Side-chain swaps in a minibinder against an ACB domain-containing protein

The target is an ACB domain-containing protein from sordariomyceta, or possibly one domain of it.

Target sequence: MAETKMTPFEIAAKESKQLTIPLTNDQLLNMYGLYKVASGEDIEKSPAPGTFDIKGKAKRRAWKEVSHYSQKEAEEKYIQLIEELKVSNGFDPNKVPEVVGGTRAQEV

Starting binder: QSEVERLEDEFRQLDDAMRELGALERSVVAKGEARANGGRVMRIPAEIRADLIRAGVDLRRRYRRALAQ

Co-folded model of the target and the binder:
């Protein structure tokens, strides 16, 4: 029996793309790192960024900074972060994300 | 001279990367958030800069060697 309901984490990931006021790079990097751990991705299996890939290097380091959290802890922190950003950075539930899936911070 | 040309292209890529990093550093400092986060996000640009400095040292050594041959 298949259901279309989204988990709280999946809802938060969708909502991250419905924020209206631009996020700072610090906010985007923290959001990215938590998303990667919460998604269960293994940083040790992820390709290293190229020597001159500044955005890739920043993303990987942000991911490493939060890799000490369990997946469940990262999910909880990610959801909390998105709820805080909905207050500080505006939220439009009718905004249609330009990118399906992932989180806002993958766009860095 | 194909090795020299490849190295010259890598110098251009290094220059572009340093410029992009400078923009990132200014964005982080301008927002004034580093001390509230215990310095974690502030350290990311500095760590990347150290990586690029090391790459530049290696690149200059390889270029000098290629020109000497």
């Amino acid at each position: 029996m298949a259901e279309t309901k989204m988990t709280p984490f999946e809802i938060a990931a969708k909502e991250s793309k419905q924020l209206t006021i631009p996020l700072t790079n610090d906010q985007l990097l923290n959001m990215y790192g938590l998303y990667k751990v919460a998604s269960g991705e293994d940083i040790e299996k992820s390709p290293a960024p190229g020597t001159f890939d500044i955005k890739g290097k920043a993303k990987r380091r942000a991911w490493k900074e939060v890799s000490h959290y369990s997946q469940k802890e990262a999910e909880e922190k990610y959801i909390q972060l998105i709820e805080e950003l909905k207050v500080s950075n505006g939220f439009d539930p009718n905004k249609v994300p330009e990118v399906v899936g992932g989180t806002r911070a993958q766009e860095v | 001279q194909s090795e020299v040309e490849r190295l010259e292209d890598e110098f251009r890529q290094l220059d572009d990367a340093m410029r992009e990093l400078g923009a990132l550093e200014r964005s982080v400092v301008a927002k004034g958030e580093a001390r509230a986060n215990g310095g974690r996000v502030m350290r990311i640009p500095a760590e990347i800069r150290a990586d690029l400095i090391r790459a530049g040292v290696d690149l200059r050594r390889r270029y000098r060697r290629a020109l000497a041959q």

All structures and binding outcomes described here are computed predictions, and none is an experimental measurement.

The first mutant, I44M, ranks lower than the starting design, which remains the baseline. Ile44, on binder helix 2, rests against target Ala58, Arg61 and Ala62. Methionine loses touch with Ala62, and the neighboring binder Arg43 gives up its salt bridge to target Glu65. A compact, branched side chain may fit this stretch of target helix better than a long, flexible one.

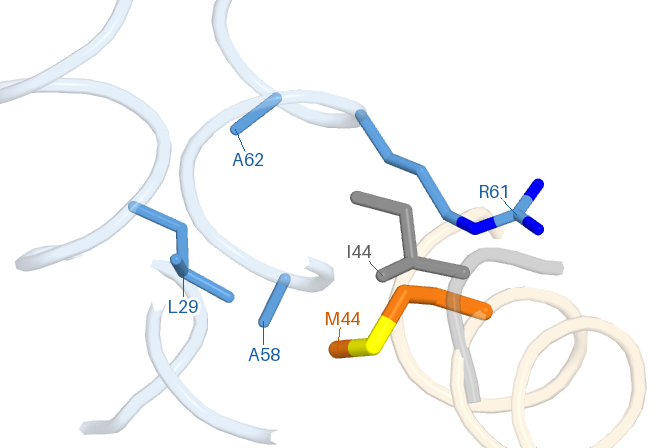
I44M beside target Leu29, Ala58, Arg61 and Ala62, with the old side chain gray, the new one orange and target residues blue. Each close-up shows one of several predicted models, with close polar atoms joined by dashes; the discussion ignores those that don't recur across predictions.

Combining A17S, I44L and L52I gives a far poorer predicted binder. In the baseline, Ala17 on binder helix 1 lies against target Phe52 and Ile54, binder Leu52 on helix 2 also meets Ile54, and binder Ile44 covers the patch around target Ala58. The mutant cannot be placed reliably on the target, so there are no new contacts to read. Disturbing several nonpolar contacts at once may be too much, but no single swap can be blamed.

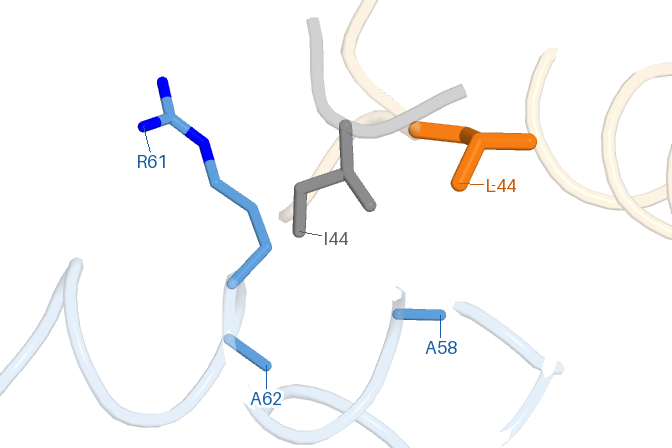
I44L with target Ala58, Arg61 and Ala62.

P45I is predicted to be advantageous and becomes the new baseline. Neither proline nor isoleucine at this helix 2 position keeps a consistent contact with the target. Elsewhere, binder Glu33 gains a hydrogen bond to target Asn25, binder Arg40 gains one to the backbone of target Asp26, and binder Glu47 no longer sits near the like charge of target Glu65. Proline lacks the amide hydrogen that a helix uses for bonding, so replacing it plausibly lets helix 2 present its other side chains better.

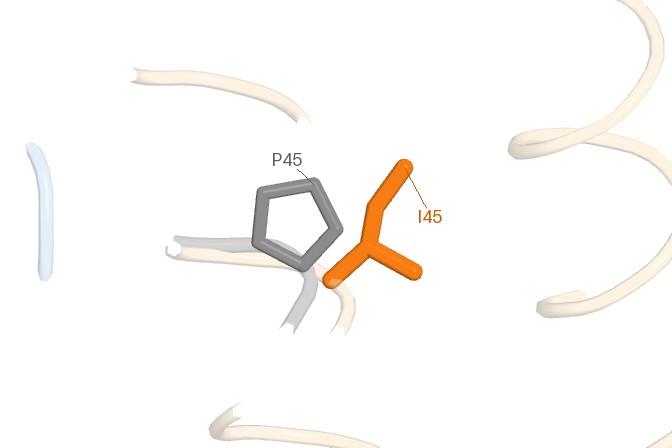
P45I, with no target residue near enough to be drawn.

The mutant with A17M, V41K and D51E ranks far lower. Before the swaps, binder Ala17 sits against target Phe52 and Ile54, binder Val41 touches target Asp26, and binder Asp51 pairs with target Lys57 and Arg61. Afterward, no trustworthy arrangement of the complex emerges. Methionine may be too large for the alanine's space, although the swaps cannot be separated here.

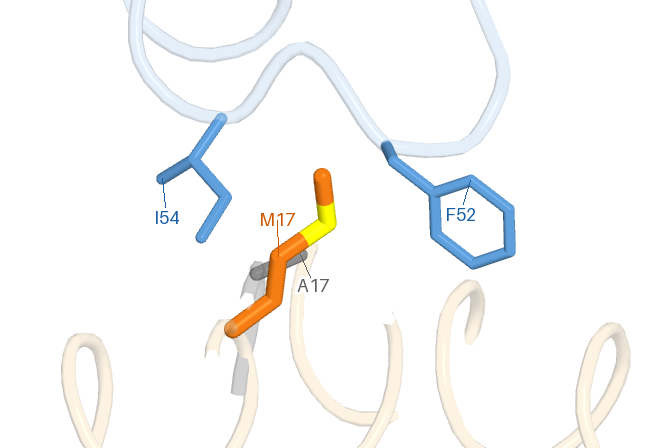
A17M with target Phe52 and Ile54.

E20F, R43E and I44F together are strongly disfavored by the calculation. Binder Phe20 still meets target Ile54, and binder Phe44 spreads beyond target Ala58 and Arg61 to Leu29, Ala62 and Glu65. However, binder Leu21 loses contact with Ile54, and R43E replaces a salt-bridge partner of Glu65 with a like charge. Charge reversal or aromatic crowding could be responsible. Touching more of the target does not by itself improve a design.

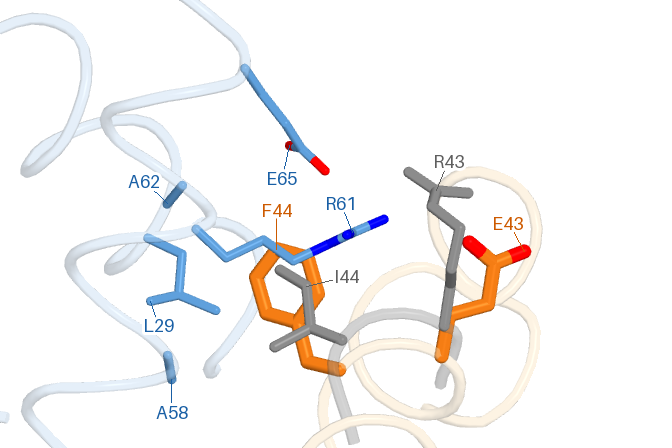
I44F and R43E with target Leu29, Ala58, Arg61, Ala62 and Glu65.

L24F is predicted to be tolerated, ranking about level with the baseline, and is not kept. Leu24 on binder helix 1 only grazes target Asn25, whereas phenylalanine lies against it. A nonpolar ring probably gains little from covering a polar amide.

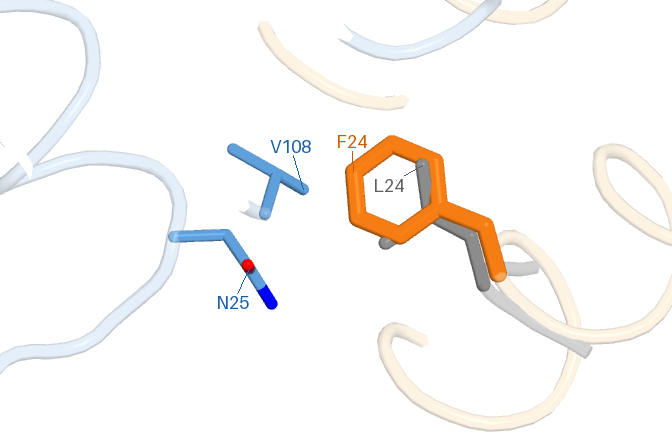
L24F with target Asn25 and Val108.

With N37K, R40H and D51E, predicted binding is essentially unchanged, and the baseline stands. In the binder's loop, Lys37 touches target Asp26 but lacks the hydrogen bond that asparagine makes. Binder His40 offers hydrogen bonds in place of arginine's salt bridges to target Asp26 and Glu65, and binder Glu51 keeps the bridges to target Lys57 and Arg61. Binder Glu33 also gains bonds to the target backbone, so small gains and losses may cancel.

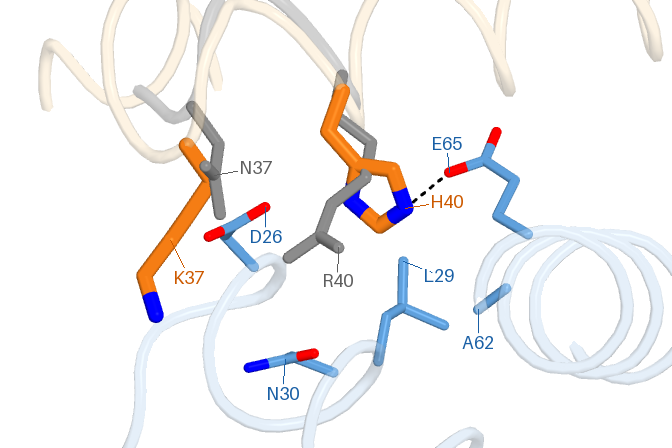
R40H and N37K with target Asp26, Leu29, Asn30, Ala62 and Glu65.

Q13R, L24F and E25F, all on helix 1, leave the ranking about the same and are not carried forward. Binder Arg13 leans on target Phe52 as glutamine does, and binder position 25 has no lasting target contact with either side chain. Binder Phe24, Val28 and Glu33 gather against target Asn25, again suggesting that extra packing there is worth little in itself.

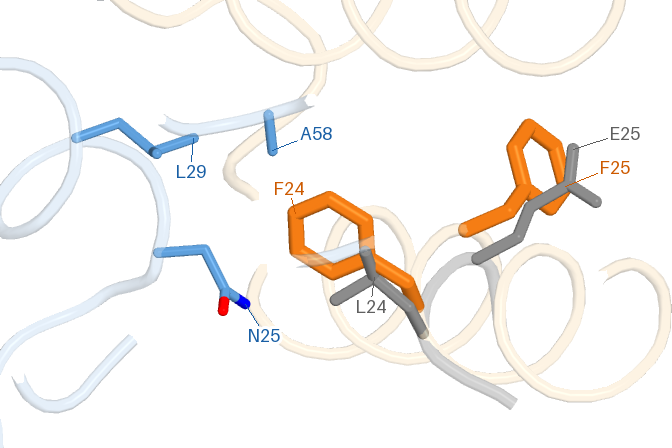
L24F and E25F with target Asn25, Leu29 and Ala58.

For E33W, I44W and I48E, predicted binding is much weaker. The binder shifts on the target. Its loop residue 33 trades target Thr24 and a hydrogen bond to Asn25 for contact with Asp26, while binder Arg40 and Val41 lose their hold on that aspartate. Binder Trp44 extends to target Lys57, and binder Glu48 forms a salt bridge with the same lysine but leaves target Ala58. Bulk and charge in the nonpolar middle of helix 2 may be what displaces the binder.

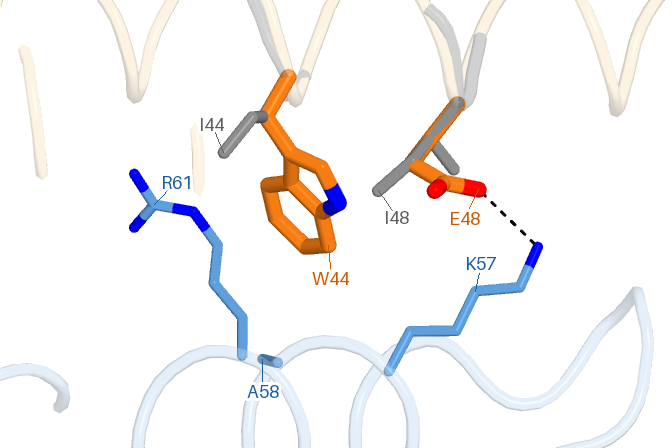
I44W and I48E with target Lys57, Ala58 and Arg61, the old binder superimposed on the new pose.

The combination of Q13M, I48D and L59R is predicted to be severely damaging. Binder Met13 stays on target Phe52, and position 59 remains marginal, brushing target Thr51 instead of Phe52. Binder Asp48 gains a salt bridge to target Arg61 but loses isoleucine's contact with Ala58, and binder Arg43 parts from target Glu65. Both mutants with an acid at position 48 fare badly, which suggests that a salt bridge cannot replace nonpolar cover of Ala58, though neither isolates the swap.

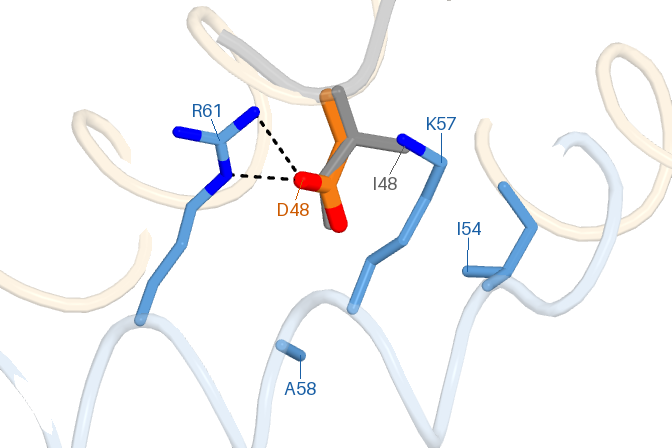
I48D with target Ile54, Lys57, Ala58 and Arg61.

E10F, I48V and A55Q rank about even with the baseline, which is retained. Binder Val48 touches target Ile54 and Lys57 instead of Lys57 and Ala58. Binder Phe10 keeps glutamate's contact with target Phe52, and binder Gln55 reaches target Thr51 more fully than alanine, while binder Asp51 loses its bridge to target Arg61. Since valine also leaves Ala58, staying nonpolar at position 48 may matter more than that particular contact.

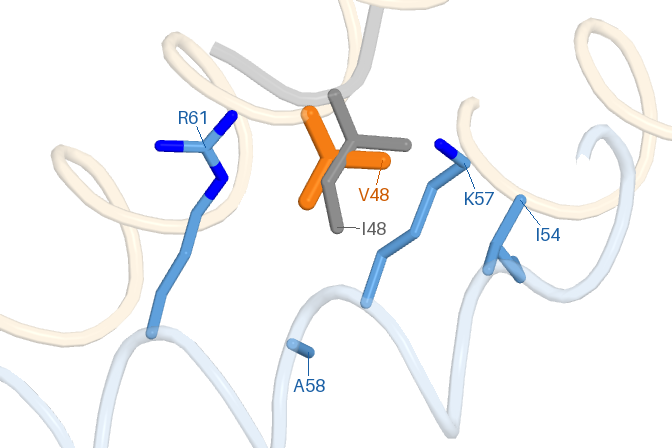
I48V with target Ile54, Lys57, Ala58 and Arg61.

The mutant carrying E20Y, L24S and L52F is a much poorer predicted binder. Binder Tyr20 stays on target Ile54, and binder Ser24 loses leucine's faint contact with target Asn25. The binder's new Phe52 reaches past Ile54 to the target's Phe52 and Lys57. Meanwhile binder Ala17 comes off Ile54, and the hydrogen bonds gained with P45I disappear. Larger rings around Ile54 may wedge the surfaces apart, but their separate effects are unknown.

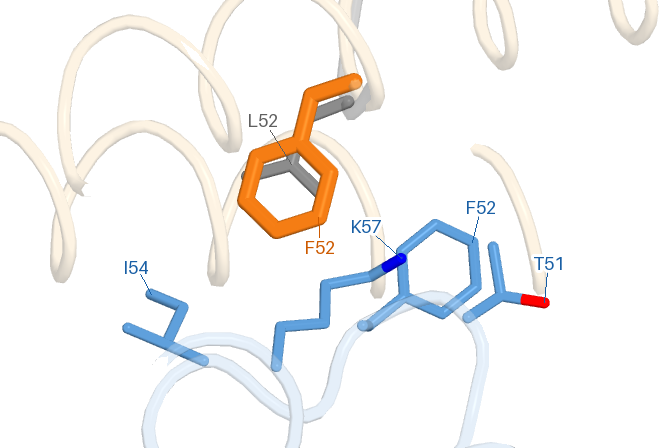
L52F with target Thr51, Phe52, Ile54 and Lys57.

The calculation is about neutral on E33Y, so the baseline keeps its glutamate. Tyrosine in the binder's loop still rests on target Thr24 but drops the hydrogen bond to target Asn25. Binder Arg40 exchanges its bond to the backbone of target Asp26 for one to Asn30. The lost bonds therefore appear dispensable, or at least replaceable.

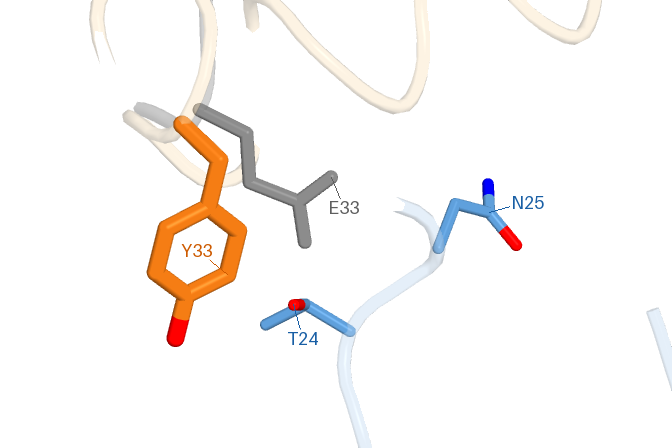
E33Y with target Thr24 and Asn25.

L21I is predicted to be tolerated, with no real gain, and is not adopted. Both isomers at this helix 1 position touch target Ile54, although binder Arg40 loses its bond to the backbone of target Asp26. This hydrophobic contact seems indifferent to where the side chain branches.

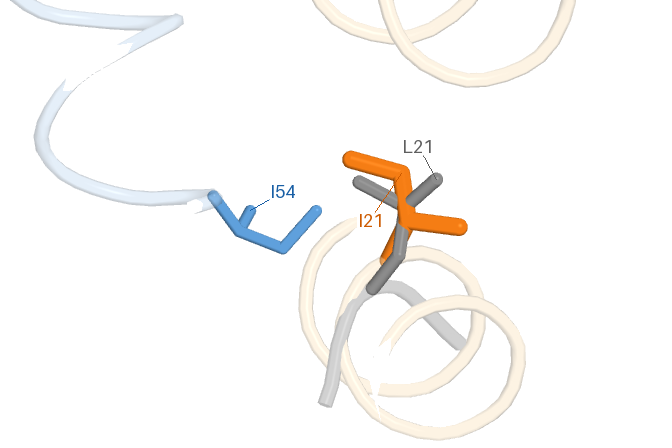
L21I with target Ile54.

S27D, R49L and D51E together rank higher, and all three enter the baseline. Ser27 on binder helix 1 has no stable target contact in the P45I design, whereas Asp27 hydrogen-bonds to target Asn25. Nearby, binder Val28 settles against Asn25, and binder Glu33 bonds to target Thr24 and the Asn25 backbone. Binder position 49 stays out of the interface, and Glu51 preserves the bridges to target Lys57 and Arg61. The richer polar network may explain the gain, but no swap can be credited alone. Binder Arg43 loses its bridge to target Glu65, so that pair appears inessential.

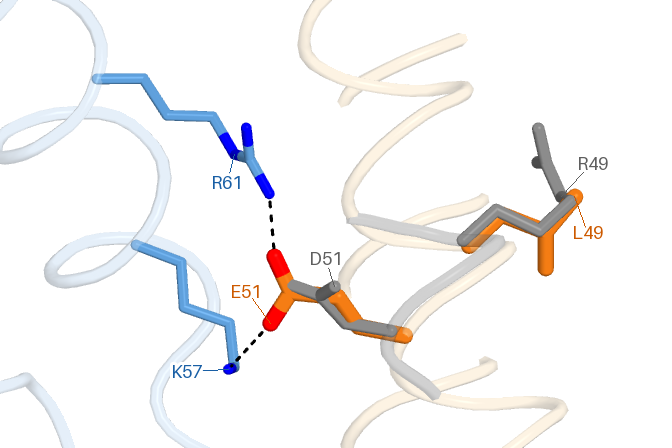
D51E and R49L with target Lys57 and Arg61.

E51W gives weaker predicted binding than this baseline and is dropped. Tryptophan on binder helix 2 lies against target Thr51 and Lys57 but cannot make glutamate's salt bridges to Lys57 and Arg61. This basic patch appears to prefer a negative charge to a broad aromatic surface.

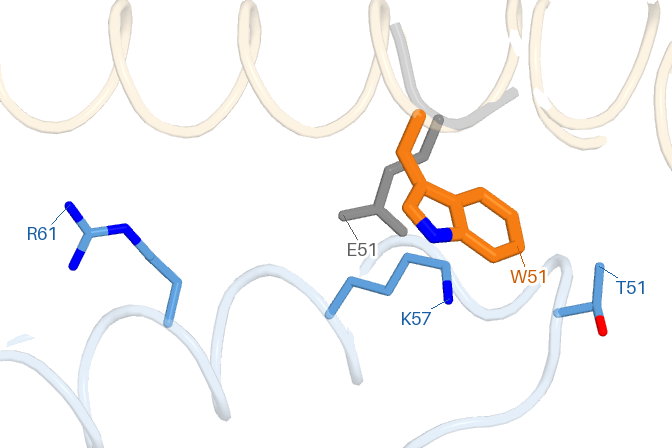
E51W with target Thr51, Lys57 and Arg61.

The best design overall carries S27D, P45I, R49L and D51E, and it ranks far higher than the start.

Final binder: QSEVERLEDEFRQLDDAMRELGALERDVVAKGEARANGGRVMRIIAEILAELIRAGVDLRRRYRRALAQ

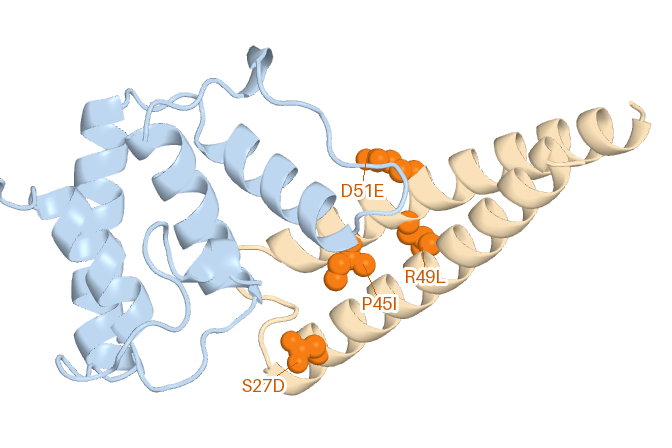
The final complex, with the target pale blue, the binder pale orange and side chains that differ from the start as orange spheres.

The predictions favor a binder that meets target Phe52 and Ile54 with modest nonpolar side chains, namely Leu14, Ala17, Leu52 and leucine or isoleucine at 21. Along target Lys57, Ala58 and Arg61, they favor binder Ile44, isoleucine or valine at 48, and an acid at 51. Polar binder residues complete the interface: Asp27 and the replaceable Glu33 bond to target Asn25, Arg40 pairs with target Asp26 and Glu65, and Glu47 pairs with target Arg61. Away from the contact surface, isoleucine is preferred to proline at binder position 45.

In the binder, the predictions argue directly against methionine at 44 and tryptophan at 51. Less certainly, because the evidence comes from combined swaps, they argue against acids at 48, replacing Ala17, and aromatic bulk at 20, 44 or 52.